A helical minibinder against a carboxypeptidase regulatory-like domain

The surface we are looking at is formed by β-strands and the loops beside them, on a carboxypeptidase regulatory-like domain-containing protein from Flavobacteriales. It offers valine, isoleucine and proline side chains, bordered by glutamates, and a 76-residue minibinder covers it with its first and third helices. All structures and binding effects here are model predictions, and experiments might show something different.

The target sequence is: MPMRFSCFLGLLLLALTSCYKSKPTSLRVEVKTISGSAVSGASVKVKGVPPDNTGNNLLLIDYEEATNGDGIAFFNLDGVYQPGQSGVAIVEVKALKTGLAAEEIVELKEEIDNRVELVLQ

The starting binder is: SQYEYAVNQQYEYHRQILEYVLNKMIKKRPEKAKEYEKIFDENTKELYETLKNKGLKAGKELFSKQLEIMRKLLKQ

Modelled complex:
């Protein structure tokens, strides 16, 4: 009865899949005016939530980037997530340009290109 | 136990996020504070029970739905 060999092979295959490289985690923040025009040069800040109370190292997110000519700020988040540790990364994203602002609270997912749209007001 | 410790840590982390959103909701619409606090209380109770009884993954999935609902209320 080869049942024990089948279980052992299944466990071995699972171990092999655990060695796969993870996909990149990123965040793209698109900043627009109320009329829908892209806003370049907007300051975009990304901070973990809750900002002041966490002992969770996954949430020490504190980044700032400016939007490019397409109105997009890009954040490489690969170094934020530890392999095998499950945590929902919740961030507050704030954009600022010339006295106008927008903010959003978003859940970031691992191994995808996360996308957020902000409309300055 | 290590499992109970993990449940409590995950619960407290998610509760703090929901509380952060709750505080913003109340600041924006203080006249709805009782309604928002009831939603928060119901959400945190359900979240704890789900984490404890159904596991950390199920709790995370519930939290994501709860956060989305509260975030939409905040945007109104």
């Amino acid at each position: 009865m080869p049942m024990r060999f089948s279980c052992f092979l299944g466990l071995l295959l699972l171990a092999l899949t655990s060695c796969y490289k993870s996909k990149p985690t990123s965040l793209r923040v698109e900043v627009k005016t109320i009329s829908g025009s892209a806003v370049s040069g907007a300051s975009v800040k990304v901070k973990g939530v809750p900002p002041d109370n966490t002992g969770n190292n996954l949430l020490l997110i504190d980044y700032e980037e400016a939007t490019n000519g397409d109105g997009i700020a890009f954040f490489n988040l690969d170094g934020v997530y530890q392999p095998g540790q499950s945590g929902v990364a919740i961030v507050e994203v704030k954009a600022l340009k010339t006295g106008l602002a927008a903010e959003e609270i978003v859940e970031l997912k691992e191994e995808i290109d996360n996308r957020v749209e902000l409309v300055l007001q | 136990s290590q499992y109970e410790y993990a449940v409590n840590q995950q619960y407290e982390y998610h509760r703090q996020i929901l509380e952060y959103v709750l505080n913003k909701m109340i600041k924006k619409r203080p006249e709805k504070a009782k309604e928002y606090e009831k939603i928060f209380d119901e959400n945190t109770k359900e979240l704890y029970e789900t984490l404890k009884n159904k596991g950390l993954k199920a709790g995370k999935e519930l939290f994501s739905k709860q956060l989305e609902i509260m975030r939409k209320l905040l945007k109104q």

On helix 1 of the binder, Y13 hydrogen-bonds to the backbone of target V88, I17 and Y20 lie against target V49, and K24 pairs with target E92 and E103. On helix 3, F63 and L67 rest on target I90, while R71 and K75 pair with target E104. Each variant mutates the best binder so far, which we call the incumbent.

We begin with H14R in helix 1, which is predicted to keep affinity at the incumbent's baseline. The histidine only grazes target V88, the arginine finds no lasting partner, and binder K60 slips off V88. We leave the mutation behind.

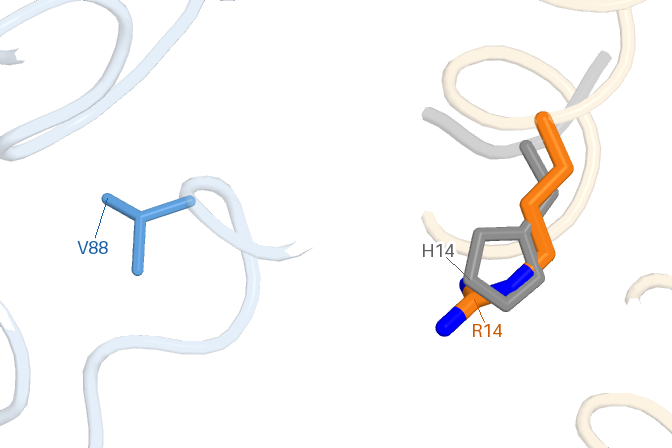
H14R near target V88, with the old side chain gray, the new one orange and target residues blue. The close-ups each come from a single predicted structure, whose polar contacts are dashed; some don't hold up in repeat predictions, and the text doesn't count them.

Following I17W, Y20F, K24R and F63Y together, predicted affinity decreases sharply. The complex cannot be modelled reliably, so we know only what is disturbed: the packing of I17 and F63 on target I90, the hydrogen bond from Y20 to target E92, and the salt bridges of K24. Phenylalanine lacks the hydroxyl for that hydrogen bond, but no single mutation can be blamed.

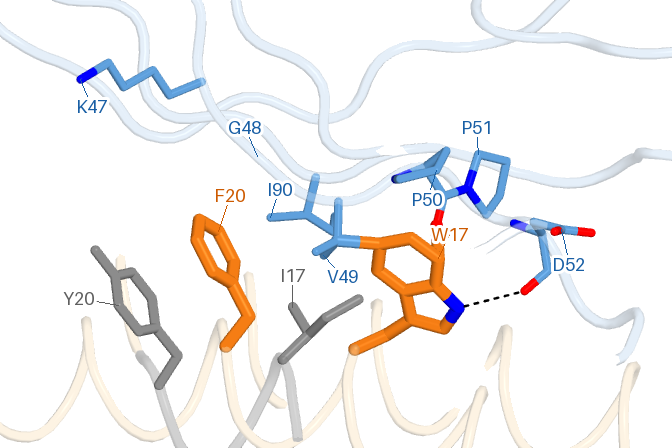
Y20F and I17W with target V49, P50, P51 and I90.

The variant with Y20L, V21L, K60N and F63Y is expected to bind far more weakly than the incumbent. Again its placement is uncertain. Leucine would give up the ring that Y20 spreads over target V49, P51 and I105, though the contacts of K60 with target V88 and F63 with target I90 are also at stake.

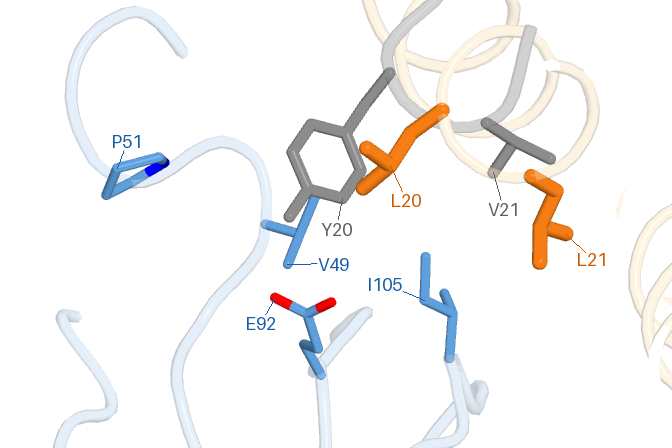
Y20L and V21L with target V49, P51, E92 and I105.

Introducing K75R at the end of helix 3 keeps predicted affinity about where it is. Arginine packs less against target E104 than lysine does, but retains the salt bridge. Either positive side chain seems to serve, and the lysine stays.

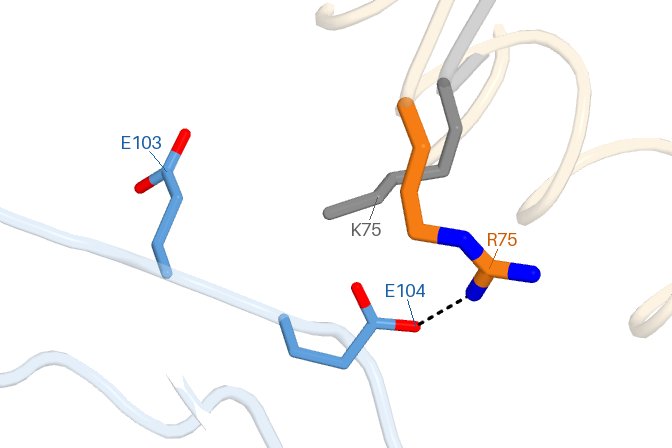
K75R beside target E103 and E104.

The paired substitutions V21I and L74K are predicted to be neutral. The larger I21 settles on target I105, which valine only brushes, and K74 just reaches target E103. Binder L67 adds contact with target E107, but K60 leaves target V88 and K24 approaches the like charge of target K94. Gains and losses may cancel, and neither mutation is kept.

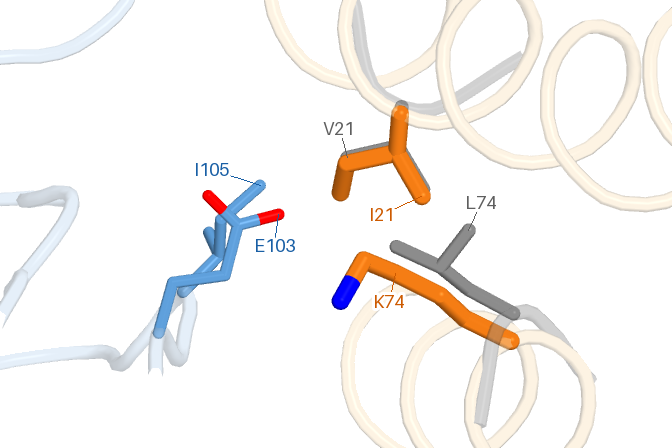
V21I and L74K with target E103 and I105.

With the incumbent as the baseline, F63Y plus L67F lowers predicted affinity. Both original residues pack on target I90 from helix 3, and both replacements are larger. Without a dependable model of the complex, this variant alone cannot tell us which matters.

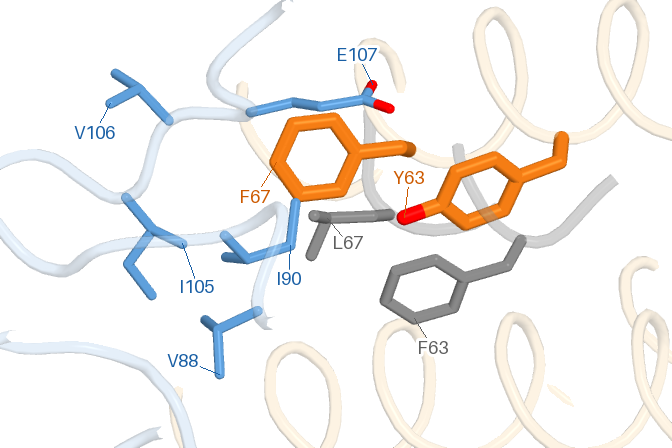
L67F and F63Y with target V88, I90, I105, V106 and E107.

Following R71Y, also in helix 3, predicted affinity decreases. Tyrosine still lies against target E104 and I105, but the salt bridge to E104 is gone. We can infer that the charge supplies something that packing alone does not, so R71 stays.

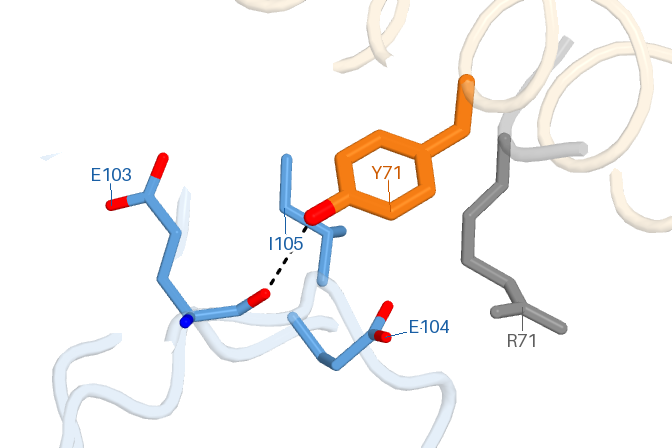
R71Y with target E103, E104 and I105.

The L67F variant is predicted to bind more strongly than the incumbent. Leucine reaches only target I90, whereas phenylalanine also covers target I105, V106 and E107, plausibly burying more of the strand surface. This becomes our new incumbent. It also points to F63Y as the liability in the earlier pair, perhaps because its hydroxyl sits poorly on a hydrophobic patch.

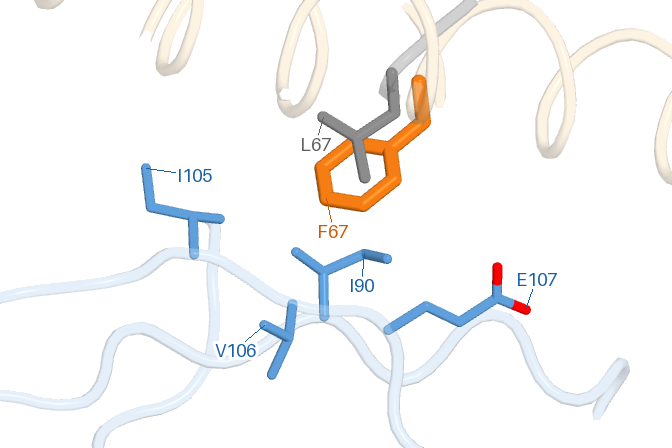
L67F with target I90, I105, V106 and E107.

Introducing H14R and S64R keeps predicted affinity level. On helix 3, R64 replaces serine's hydrogen bond to target E107 with packing and a salt bridge, while R14 only skims target S86 and V88. Meanwhile, binder Y13 loses target P50 and K24 loses its packing on target I105, which may offset the gain. The incumbent stands.

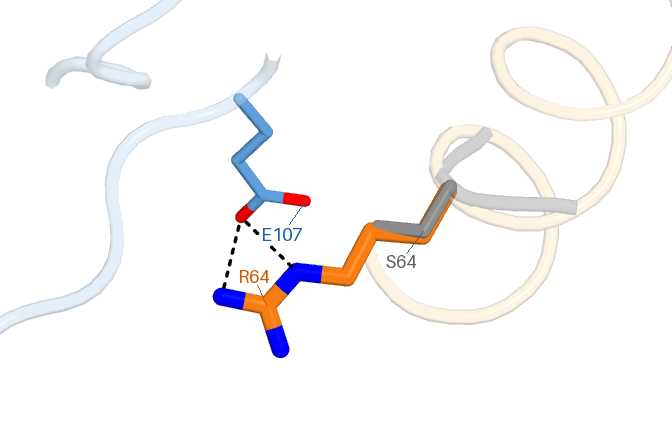
S64R beside target E107.

The F63W substitution greatly reduces predicted affinity. In the incumbent, phenylalanine packs on target V88 and I90. Tryptophan keeps only I90, and binder S64 and F67 both lose target E107. The larger ring probably disturbs the seating of helix 3, and as with tyrosine, enlarging this residue does not pay.

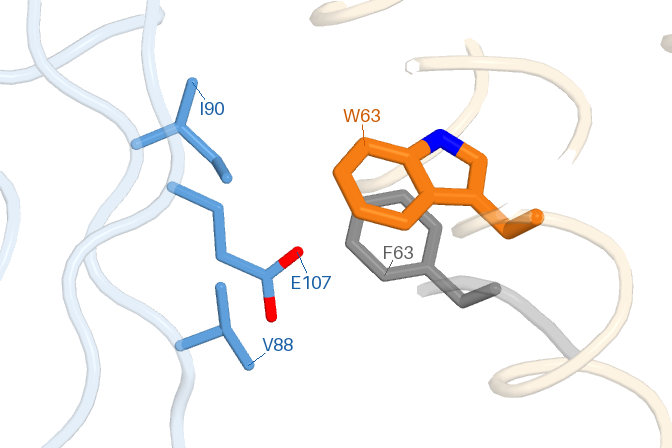
F63W with target V88, I90 and E107.

Against the incumbent's baseline, K60I with F67Y lowers predicted affinity steeply. No trustworthy arrangement emerges. Isoleucine cannot make the side-chain hydrogen bond that K60 now offers the backbone of target S86, and tyrosine brings a hydroxyl toward the largely nonpolar patch around target I90. Either could contribute.

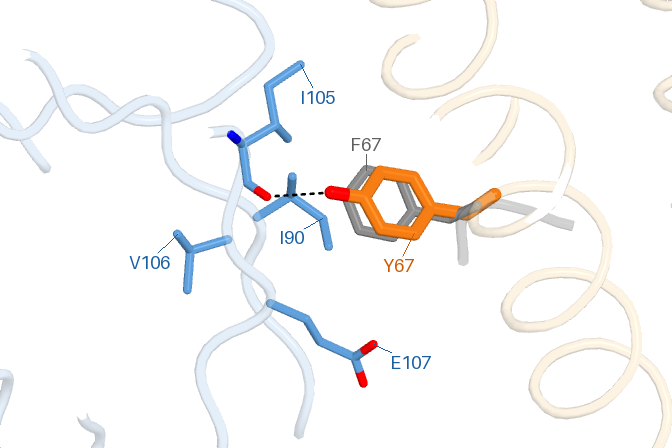
F67Y with target I90, I105, V106 and E107.

Following Y13I, Y20E, K60L and K75S, predicted affinity decreases greatly. E20 retains target V49 but loses P51, E92 and I105, and its negative charge is an unlikely match for E92. Binder I13 keeps target N56 but loses P50, L60 trades target S86 for G87 and V88, and S75 gives up the salt bridge to target E104. The cost cannot be divided among them.

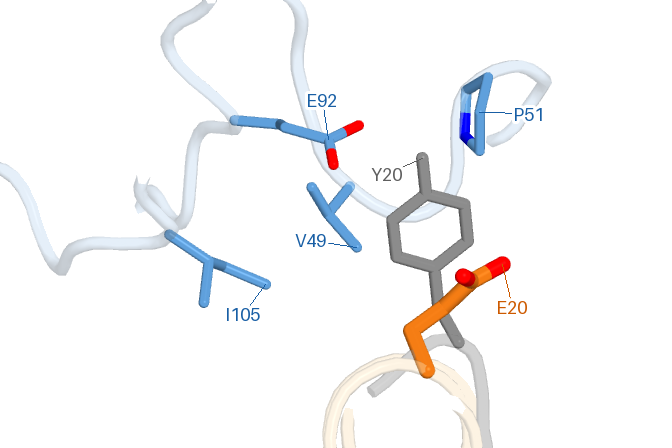
Y20E with target V49, P51, E92 and I105.

The variant carrying Q9N, Y13W, V21Y and F67M is expected to bind much more weakly than the incumbent. Q9 has no regular target partner and V21 hardly meets target I105, but Y13 packs on target P50 and N56, and F67 spans the strands. Losing that phenylalanine ring is one suspect and crowding on helix 1 another, but the modelled complex is too uncertain to decide.

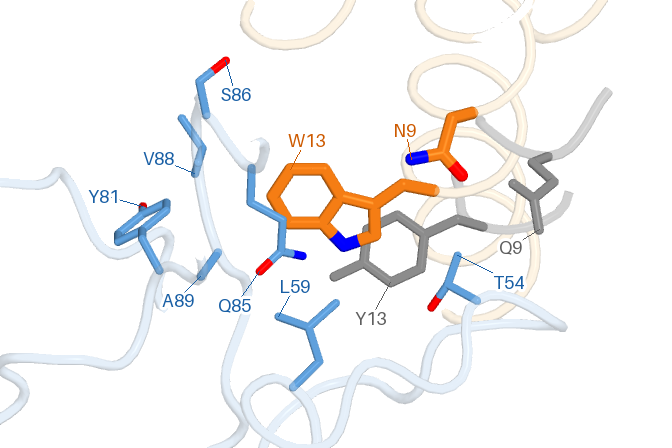
Y13W and Q9N with nearby target residues, including Q85, S86 and V88.

Introducing H14M, Y20H, F67I and K75E lowers predicted affinity by a wide margin. There are no reliable new contacts to inspect. Chemically, the variant shrinks both aromatic residues that touch target I105 and puts a negative charge where K75 pairs with target E104, so several explanations are possible.

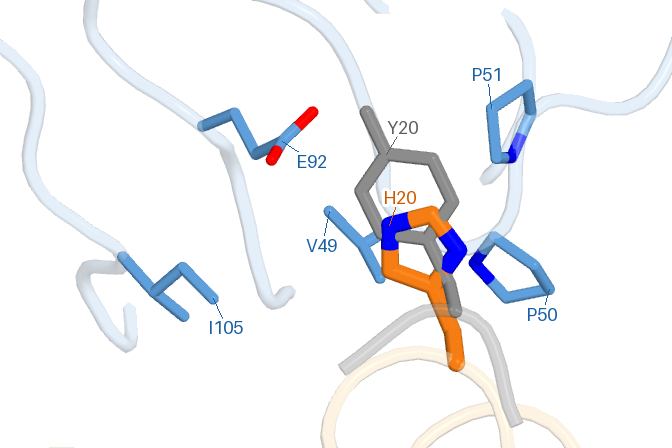
Y20H with target V49, P50, P51, E92 and I105.

The substitutions Y13S and Q16R, both in helix 1, are together predicted to be neutral. Serine gives up tyrosine's packing on target P50 and N56 and only grazes target S86. Residue 16 moves from target P50 to N56, and binder H14 settles on target V88. The ring at 13 appears dispensable, at least alongside R16, but we keep the incumbent.

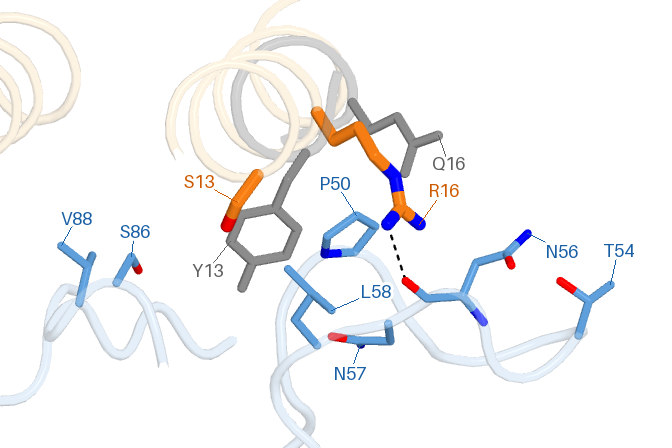
Y13S and Q16R with target residues including P50, N56, S86 and V88.

With the incumbent as the baseline, Q2P, H14R, L51M and S64R together raise predicted affinity. R14 now hydrogen-bonds to the backbone of target S86, and R64 to that of target G87 while also pairing with target E107. Binder Y13 gains target N57, though K24 loses its packing on target I105 and F67 on target E107.

Neither P2 in helix 1 nor M51 in helix 2 holds a target contact. Yet the two arginines without them are predicted to be neutral, so one or both may help indirectly, perhaps by adjusting the helices. We carry all four mutations forward.

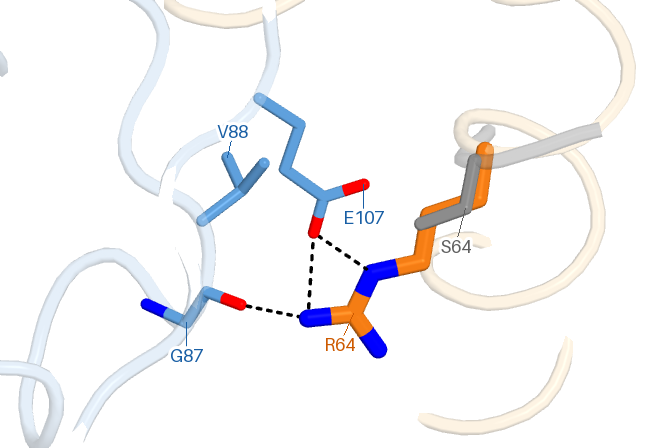
S64R with target G87, V88 and E107.

Following N8K in helix 1 and L56P in helix 3, predicted affinity increases. Neither position has a steady contact with the target, before or after. Elsewhere, binder Y13, R14 and K60 gain packing on target Q85, S86 and V88, respectively. A shift in how the binder meets that loop is plausible, but the contacts do not reveal the cause. This variant becomes the incumbent.

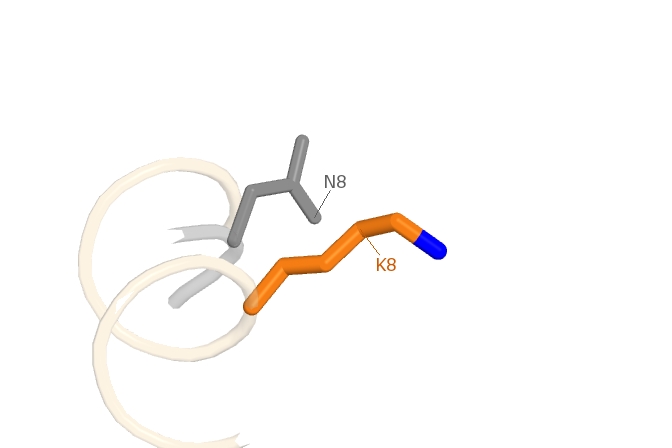
N8K, with no target residue close enough to be drawn.

The F67V variant is predicted to bind more weakly than the incumbent. Valine scarcely reaches target I90 and loses target I105 and V106. A new hydrogen bond from binder R71 to the backbone of target I105 does not appear to compensate. As with leucine, a smaller side chain seems to leave this patch underfilled, so F67 stays.

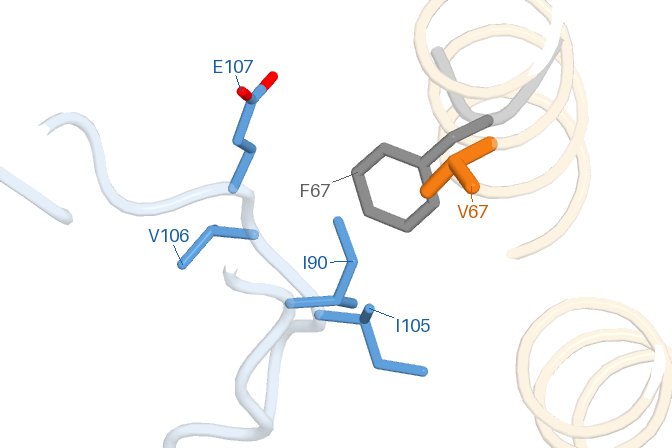
F67V with target I90, I105, V106 and E107.

The best design overall therefore carries Q2P, N8K, H14R, L51M, L56P, S64R and L67F. It is predicted to bind far better than the starting binder, and its interface is modelled with confidence.

Its sequence is: SPYEYAVKQQYEYRRQILEYVLNKMIKKRPEKAKEYEKIFDENTKELYETMKNKGPKAGKELFRKQFEIMRKLLKQ

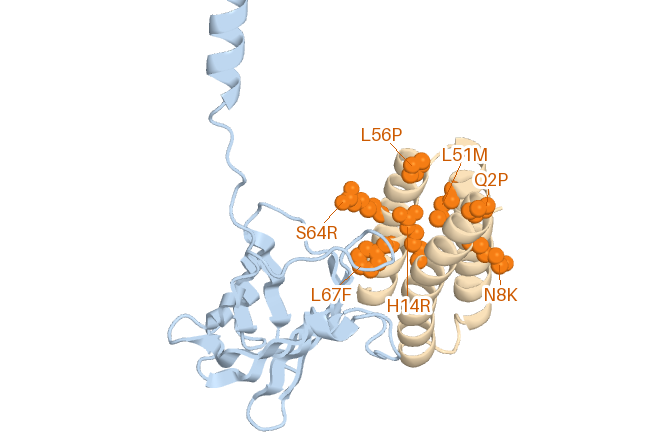
The final complex, with the target pale blue, the binder pale orange and side chains that differ from the start as orange spheres.

So what does this target want? The predictions favor a fitted hydrophobic center, with binder F67 across target I90, I105 and V106, and binder F63 against target V88. Phenylalanine is the preferred side chain tested at both positions: avoid leucine or valine at 67, and tyrosine or tryptophan at 63. On helix 1, I17 covers target V49 and I90, while Y20 combines broad packing with a hydrogen bond to target E92. Every variant replacing Y20 fares badly, although each carries other mutations too.

Around that center, the predictions favor positive side chains facing the target's glutamates: binder K24 toward E92 and E103, R64 toward E107, and R71 and a lysine or arginine at 75 toward E104. Avoid trading the charge at 71 for a tyrosine ring. At the target loop from Q85 to V88, binder Y13, R14 and K60 complete the interface, with position 13 seemingly tolerant. The arginines at 14 and 64 show a predicted benefit only alongside changes away from the interface, so they are best kept as part of that combination.